Reading a minibinder interface, edit by edit

The target is the HTH LytTR-type domain-containing protein from Blautia argi, possibly just one domain of it.

Target sequence: MKWIETYQRKTLISTINGKYISGTTMKEHIERLHNSGFVQVHSSYIVNLEYIRNITGNTITLRDGEIIPISKKRKREFLNTIEQFYNTKIVSL

Starting minibinder sequence: SRELKILRFAAKVIENVAYAVEDGAEDADEQLEDLLDFLDEIIETIKPDGEFERAVRGLAAARNPREILRELPRVRRALMRLIEEAAQ

This is the structural model for those sequences.
């Protein structure tokens, strides 16, 4: 599973094998994925940390080239999570 | 191009915000806030014409669901023009 996004009035689960529409809410998805390497970067997006290719300014680029903005209010917690998960350099400010 | 992907992402989120507002979703305010923050980022980085910025300010000034739903199409129309320009 690569990411989950808001899709009209439902959610869309993007996987290696395709995309699947779900009636499960974003809130329910994030509660279920707690501590499983997923993070909500935007009100409309939950992403797999292993699928992030890079972080540029206020956006992330996924391994397939998708570009997703990081919510302003979520950015600090997101960057802290990334740092702990990968032991990687955060893109310099 | 990166610009096209950013602009197309904004267009998708506008539709999601409209659905959330129409349905009275619990996170509708958060979705709108995230959208406005991202639209401000577009203004700062892409520096679009004044029409886009005026539409964004109109959405930011909206005080209730009816006004939000009135302003979202204006932002979307201005955004679609930017997408057309970037695709040329």
């Amino acid at each position: 599973m690569k990411w989950i996004e808001t899709y009209q009035r439902k959610t869309l689960i993007s996987t290696i094998n395709g995309k699947y529409i779900s009636g499960t809410t974003m809130k329910e998805h994030i509660e279920r994925l707690h501590n499983s390497g997923f993070v909500q970067v935007h009100s409309s997006y939950i992403v797999n940390l292993e699928y992030i290719r890079n972080i540029t300014g206020n956006t992330i680029t996924l391994r397939d080239g998708e570009i997703i903005p990081i919510s302003k209010k979520r950015k600090r917690e997101f960057l802290n999570t990334i740092e702990q998960f990968y032991n990687t350099k955060i893109v310099s400010l | 191009s990166r610009e096209l992907k950013i602009l197309r992402f904004a267009a998708k989120v506008i539709e999601n915000v409209a659905y959330a507002v129409e349905d009275g979703a619990e996170d509708a305010d958060e979705q709108l806030e995230d959208l406005l923050d991202f639209l401000d980022e577009i203004i700062e980085t892409i520096k679009p014409d004044g029409e886009f910025e005026r539409a964004v300010r109109g959405l930011a000034a909206a005080r209730n669901p009816r006004e939000i739903l009135r302003e979202l199409p204006r932002v979307r129309r201005a955004l679609m023009r930017l997408i057309e320009e970037a695709a040329q």

Every structure and outcome here is a computed prediction, and none has been checked by measurement.

How would you characterise the binding outcome of E41Y, in the binder's second helix? Predicted binding is about unchanged. The glutamate hydrogen-bonds to target N58, whereas the tyrosine only grazes target T59, and binder N16 also loses its bond to the backbone of target Q8. Neither bond seems essential. The starting sequence remains the working design.

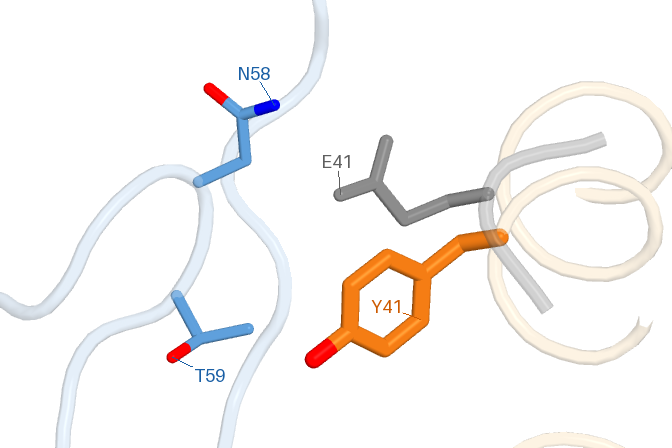
E41Y beside target N58 and T59, with the old side chain gray, the new one orange and target residues blue, as in all the close-ups. Each close-up shows one of several predicted models, with close polar atoms joined by dashes; some don't hold up in repeat predictions, and the text doesn't count them.

Is binding lost with E22V and D37A together? Yes, it is predicted to decline. In the binder's first helix, valine gives up the salt bridge from E22 to target R9. In the second, alanine no longer rests against target K72 as D37 does. Removing acids beside basic target residues plausibly explains the decline, though we cannot apportion the blame. Both edits are dropped.

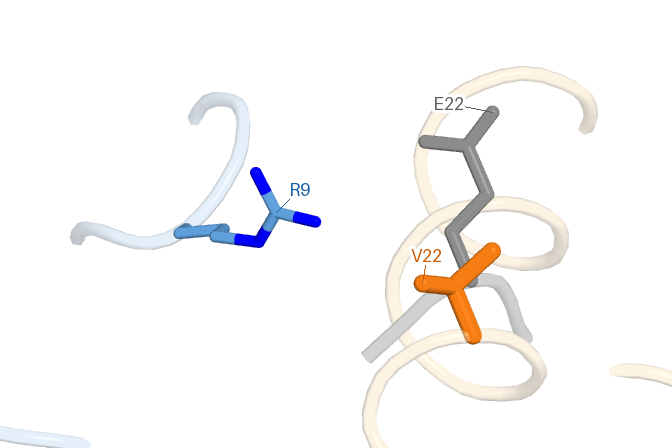
E22V beside target R9.

Would you expect K5N with D34S to destabilise the complex? Yes, the complex is predicted to be greatly destabilised. In the working design, binder K5 lies against target I67 and bonds to the backbone of G65, while binder D34 sits on target H42 and hydrogen-bonds to S43 and S71. The shorter replacements may fall short of these partners, but the variant cannot be placed reliably on the target, so its contacts are unknown. We keep neither edit.

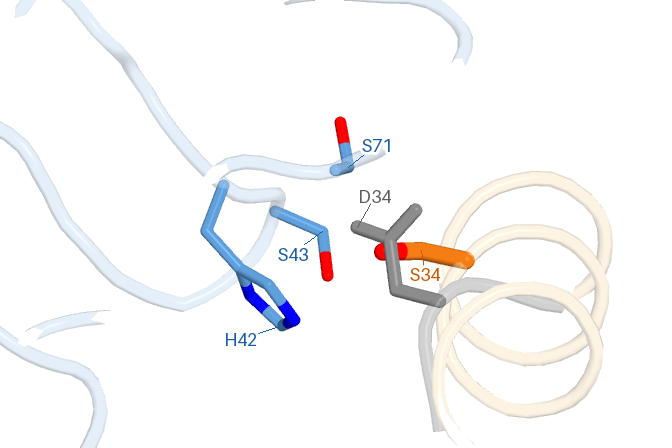
D34S with target H42, S43 and S71.

Does the K5L variant still hold onto the target as well as before? No, it is predicted to hold on less well. Leucine preserves the contact with target I67, but it has no amino group to bond to the backbone of target G65. This suggests that the lysine's polar tip matters beyond what its hydrocarbon stem provides, and K5 stays.

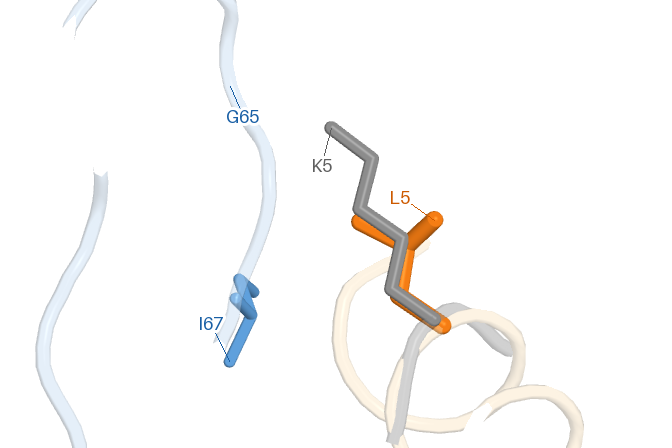
K5L with target G65 and I67.

What is the expected binding outcome of I6M, in the first helix? Probably improved binding. The contacts do not explain why: isoleucine only brushes target I67, methionine finds no lasting partner on the target, and binder E41 loses its hydrogen bond to target N58. I6M enters the working design.

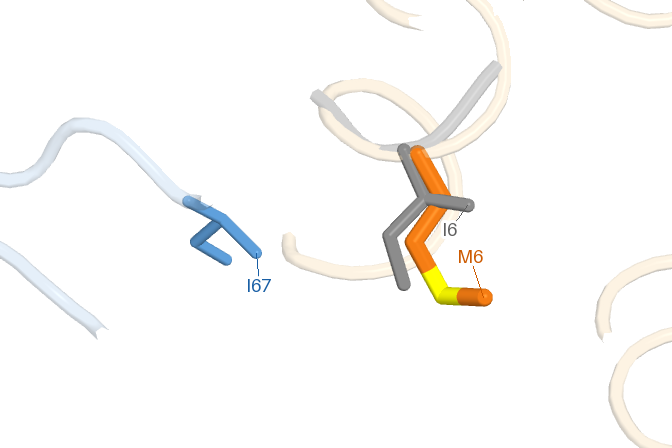
I6M near target I67.

How would you characterise binding after Q31F, in the second helix? It is predicted to improve. Glutamine merely skims target S43 and S44, whereas phenylalanine settles against both and against target T6. The broad ring may cover this patch of small side chains more fully, and the gain comes even though binder E33 loses its salt bridge to target K73. Q31F is carried forward.

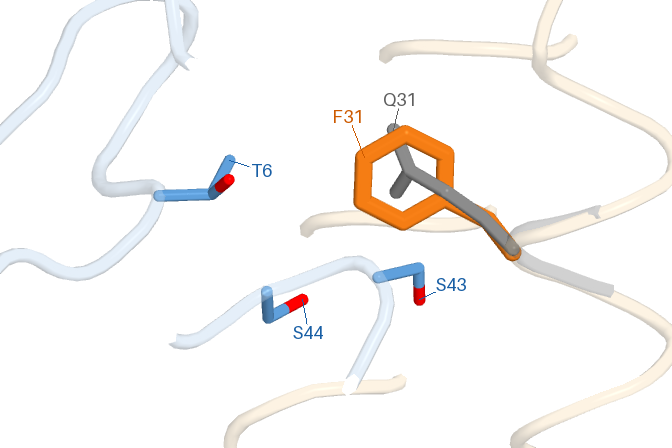
Q31F with target T6, S43 and S44.

Is binding lost with D34E? Yes, modelled binding declines. Glutamate keeps the hydrogen bonds to target S43 and S71 and adds a salt bridge to target R74, while binder E33 pairs with target K73 again. However, binder F31 loses its packing against target T6 and S44. Perhaps the longer acid disturbs the neighbouring fit by more than the salt bridges repay. D34 stays.

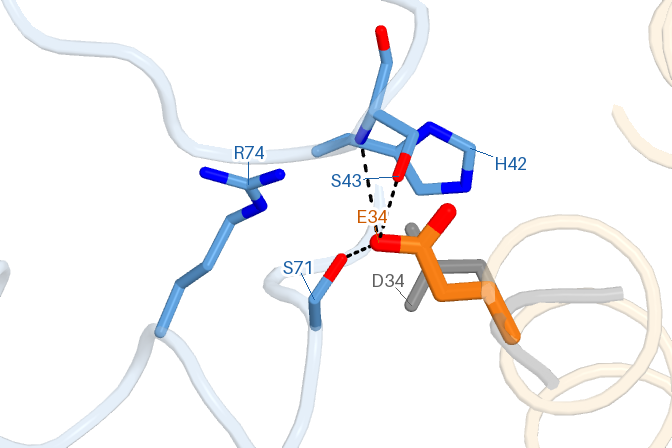
D34E with target H42, S43, S71 and R74.

Would you expect F9R with A25D to destabilise the complex? No, the complex is predicted to be stabilised. Binder F9, in the first helix, lies against target H42, Y45, I68 and P69. Arginine keeps all but H42 and reaches target W3. It also forms salt bridges with target E5 and E66, and hydrogen-bonds to target Y45 and the backbone of I67.

Nearby, binder K12 gives up its bonds to target E5 and Y45, binder R2 shifts from target I67 to T56, and binder K5 and M6 settle against target G65 and I67, respectively. Arginine seems to suit a hydrophobic patch with an acidic rim. Binder position 25 lies in a loop and has no stable target contact before or after, so F9R is the likelier cause, but no variant separates the edits. Both join the working design.

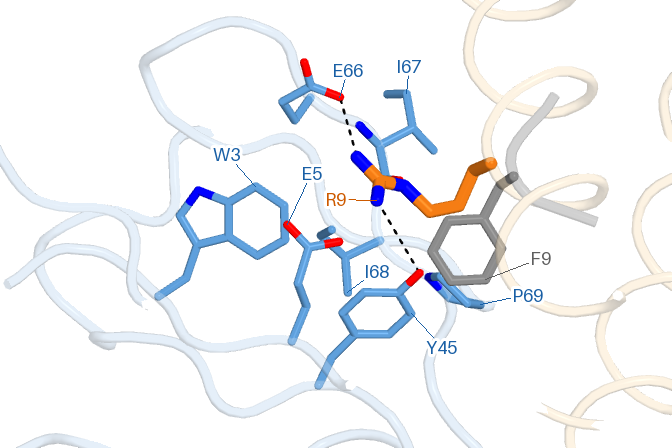
F9R among target W3, E5, Y45, E66, I67, I68 and P69.

Does the D37E variant hold onto the target as well as the working design? Yes, about as well, by prediction. Either acid rests on target K72 and hydrogen-bonds to its backbone, so this site appears to have room for the extra length. Binder F31 regains contact with target S44 without clear benefit, and the edit is not retained.

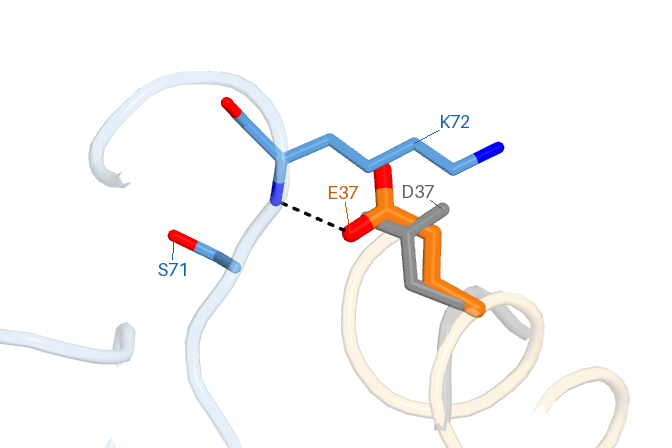
D37E beside target S71 and K72.

What binding outcome do you expect from N16D with E85A? Probably unchanged binding, the prediction says. Binder N16, in the first helix, leans on target T6 and hydrogen-bonds to S44, while aspartate bonds to both. Binder K12 gains contacts with target E5 and T6, perhaps offset as binder V13 leaves target Y45 and binder E30 loses its salt bridge to target K73. Position 85, in the binder's fourth helix, has no regular target partner either way. Neither edit is kept.

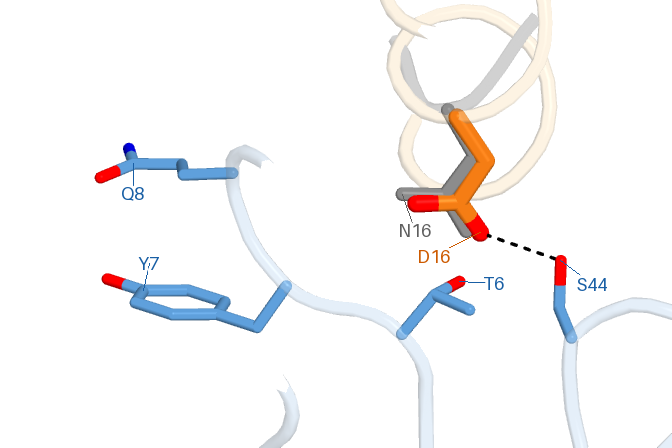
N16D with target T6, Y7, Q8 and S44.

How would you characterise the effect of E15R, a charge reversal in the first helix? Predicted binding is impaired. Neither side chain makes lasting contact with the target, and the only new contact is between binder R2 and target I67, so the contacts leave this result unexplained. E15 stays.

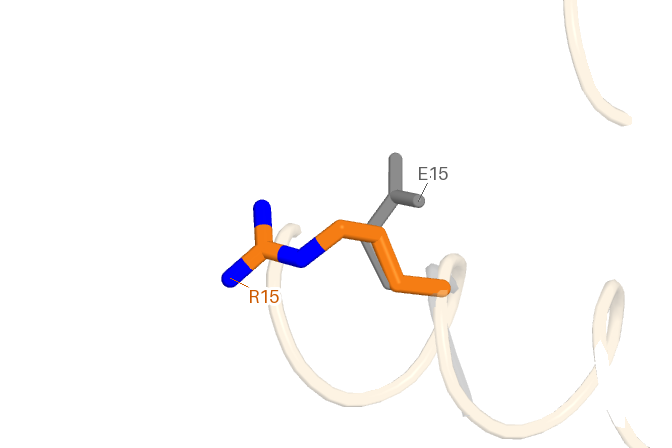
E15R, with no target residue close enough to be drawn.

Is binding lost with D23E, in the same helix? No, it is predicted to be preserved. Glutamate no longer lies against target R9 as aspartate does, but it keeps the salt bridge. Binder E22 loses its own bridge to that arginine, while binder Y19 gains a hydrogen bond to it. The flexible target side chain seems to accept more than one arrangement of partners. The working design is unchanged.

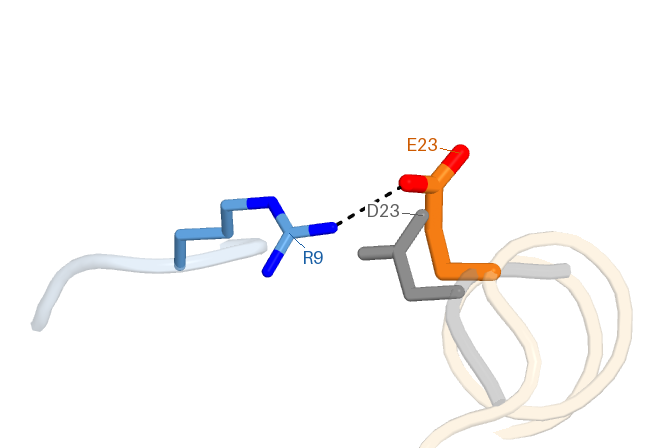
D23E beside target R9.

Would you expect F38L, in the second helix, to destabilise the complex? Yes, and the predicted loss is large. Leucine still touches target P69, as phenylalanine does, but packing is lost along the first helix: binder R2 with target T56, binder M6 with target I67, and binder R9 with target I68. The larger ring may both cover the proline and brace the neighbouring helix. F38 stays.

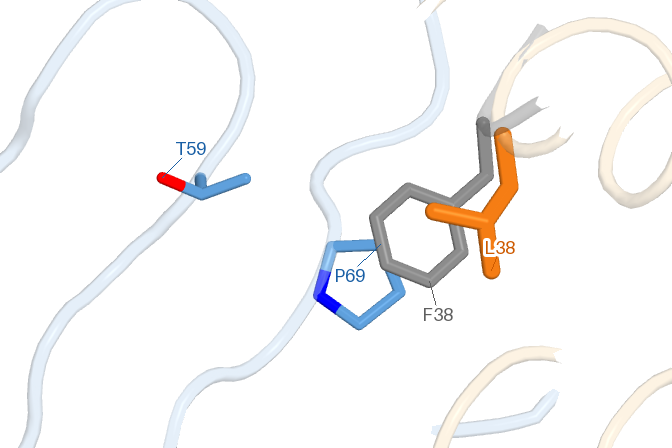
F38L with target T59 and P69.

Does a variant with N16D alone still hold on as well? Yes, its modelled hold is about the same. Aspartate again swaps packing on target T6 for a hydrogen bond and keeps the bond to target S44, while binder K12 gains bonds to target E5 and T6. Added polar bonds need not help, possibly because their partners must first shed water. The edit is left out.

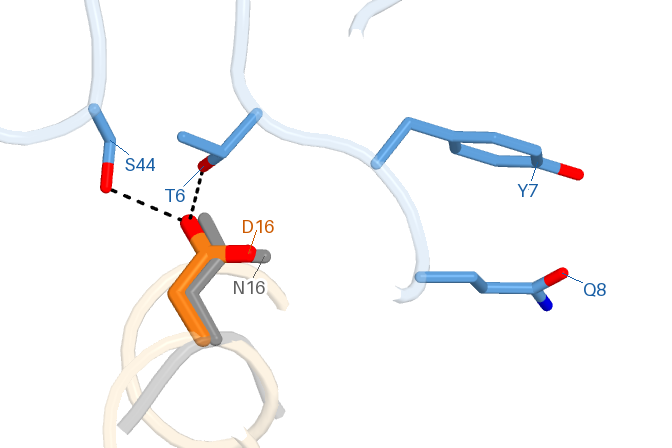
N16D beside target T6, Y7, Q8 and S44.

What is the expected binding outcome of E41Q? Probably no change. In the current working design, binder E41 rests on target N58 and hydrogen-bonds to both its side chain and its backbone. Glutamine keeps the packing and the backbone bond. Together with the earlier tyrosine variant, this suggests that a negative charge here contributes little. We continue with E41.

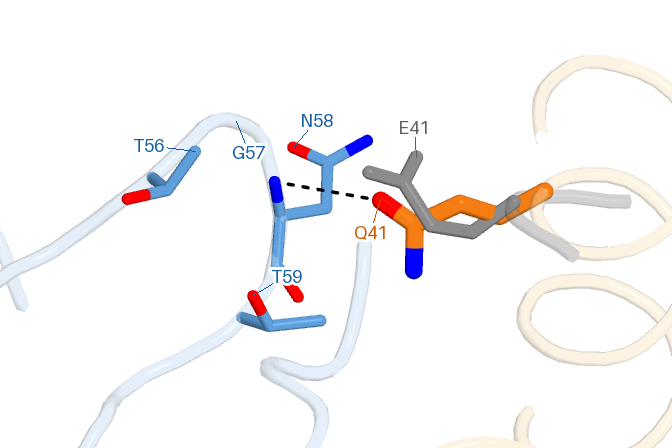
E41Q with target T56, G57, N58 and T59.

How would you characterise binding with D23N and D34N, each turning an acid into its amide? It is predicted to be severely impaired. Binder N23 makes a hydrogen bond to target R9 in place of a salt bridge, and binder E22 loses its bridge too. Binder N34 still bonds to target S43 and S71 but loses the bond to the S43 backbone. Since the shapes hardly change, charge and the ability to accept hydrogen bonds probably matter, at one site or both. Both edits are dropped.

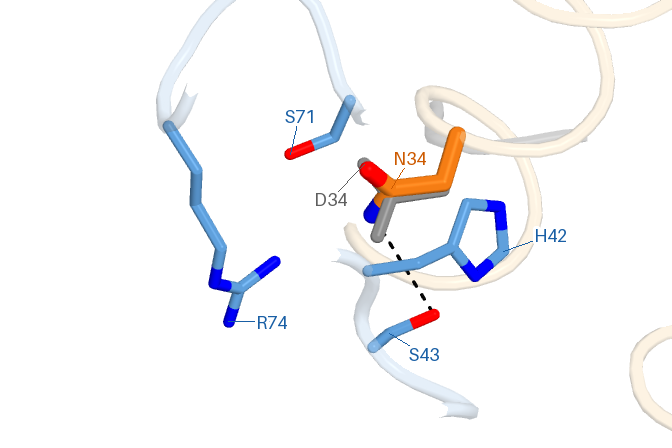
D34N with target H42, S43, S71 and R74.

Is binding lost with M6L and D37E? No, predicted binding is preserved. Methionine lies against target I67, whereas leucine only grazes it and target T59, and binder R2 moves onto I67, perhaps compensating. Binder E37 again reproduces the aspartate's contacts with target K72. Neither edit is carried forward.

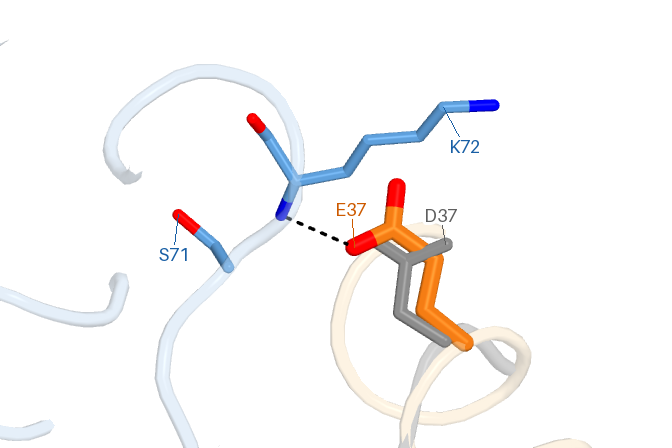
D37E with target S71 and K72.

Would you expect F31K to destabilise the complex? No, its computed stability stays about the same. By now binder F31 packs only against target S43, and lysine lightly touches target T6, S43 and S44. Despite its earlier advantage over glutamine, the ring seems dispensable in this setting, possibly because its packing has already thinned. F31 remains.

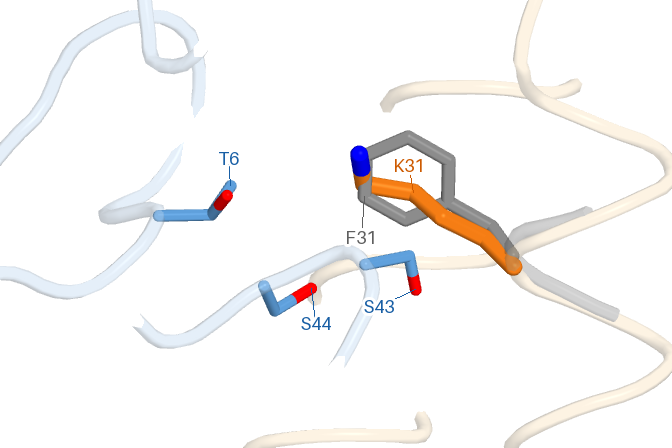
F31K with target T6, S43 and S44.

The best design overall carries I6M, F9R, A25D and Q31F, and is predicted to bind far better than the starting design, with a confidently modelled interface.

Final sequence: SRELKMLRRAAKVIENVAYAVEDGDEDADEFLEDLLDFLDEIIETIKPDGEFERAVRGLAAARNPREILRELPRVRRALMRLIEEAAQ

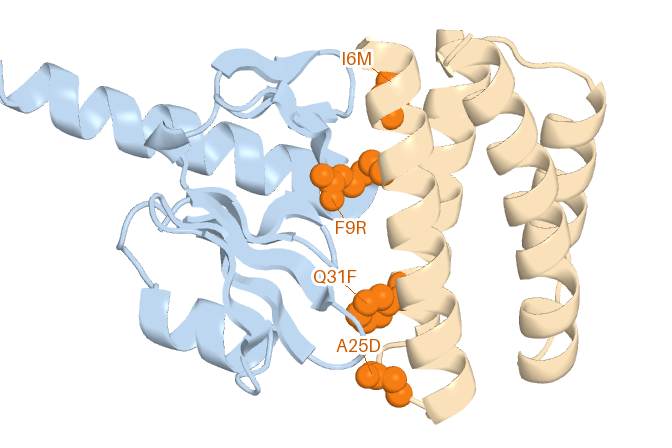
The whole final complex, with the target pale blue, the binder pale orange and the side chains that differ from the start as orange spheres.

So what does this target want from a binder? Along the binder's first helix, the predictions favour long side chains that combine packing with polar bonds: lysine at 5 for target G65 and I67, and arginine at 9, tested only alongside A25D, for the patch around target Y45 edged by E5 and E66. They prefer methionine to isoleucine at 6, and leucine appears to serve too. Acids at binder positions 22 and 23 seem to suit target R9, although each is removed only alongside another edit.

Along the second helix, the predictions favour aspartate at 34 for target H42, S43 and S71, and phenylalanine at 38 over target P69. Phenylalanine beats glutamine at binder position 31, though lysine does about as well in the final setting. Binder positions 16 and 41 tolerate the replacements tried, and 23 and 37 accept either acid.

The predictions argue against shrinking binder F38 to leucine, lengthening D34, removing the amino group of K5, reversing the charge of E15, or neutralising the acids at 22 and 37, or at 23 and 34, together. They also favour judging an edit by the whole interface, since a new salt bridge can arrive together with lost packing nearby.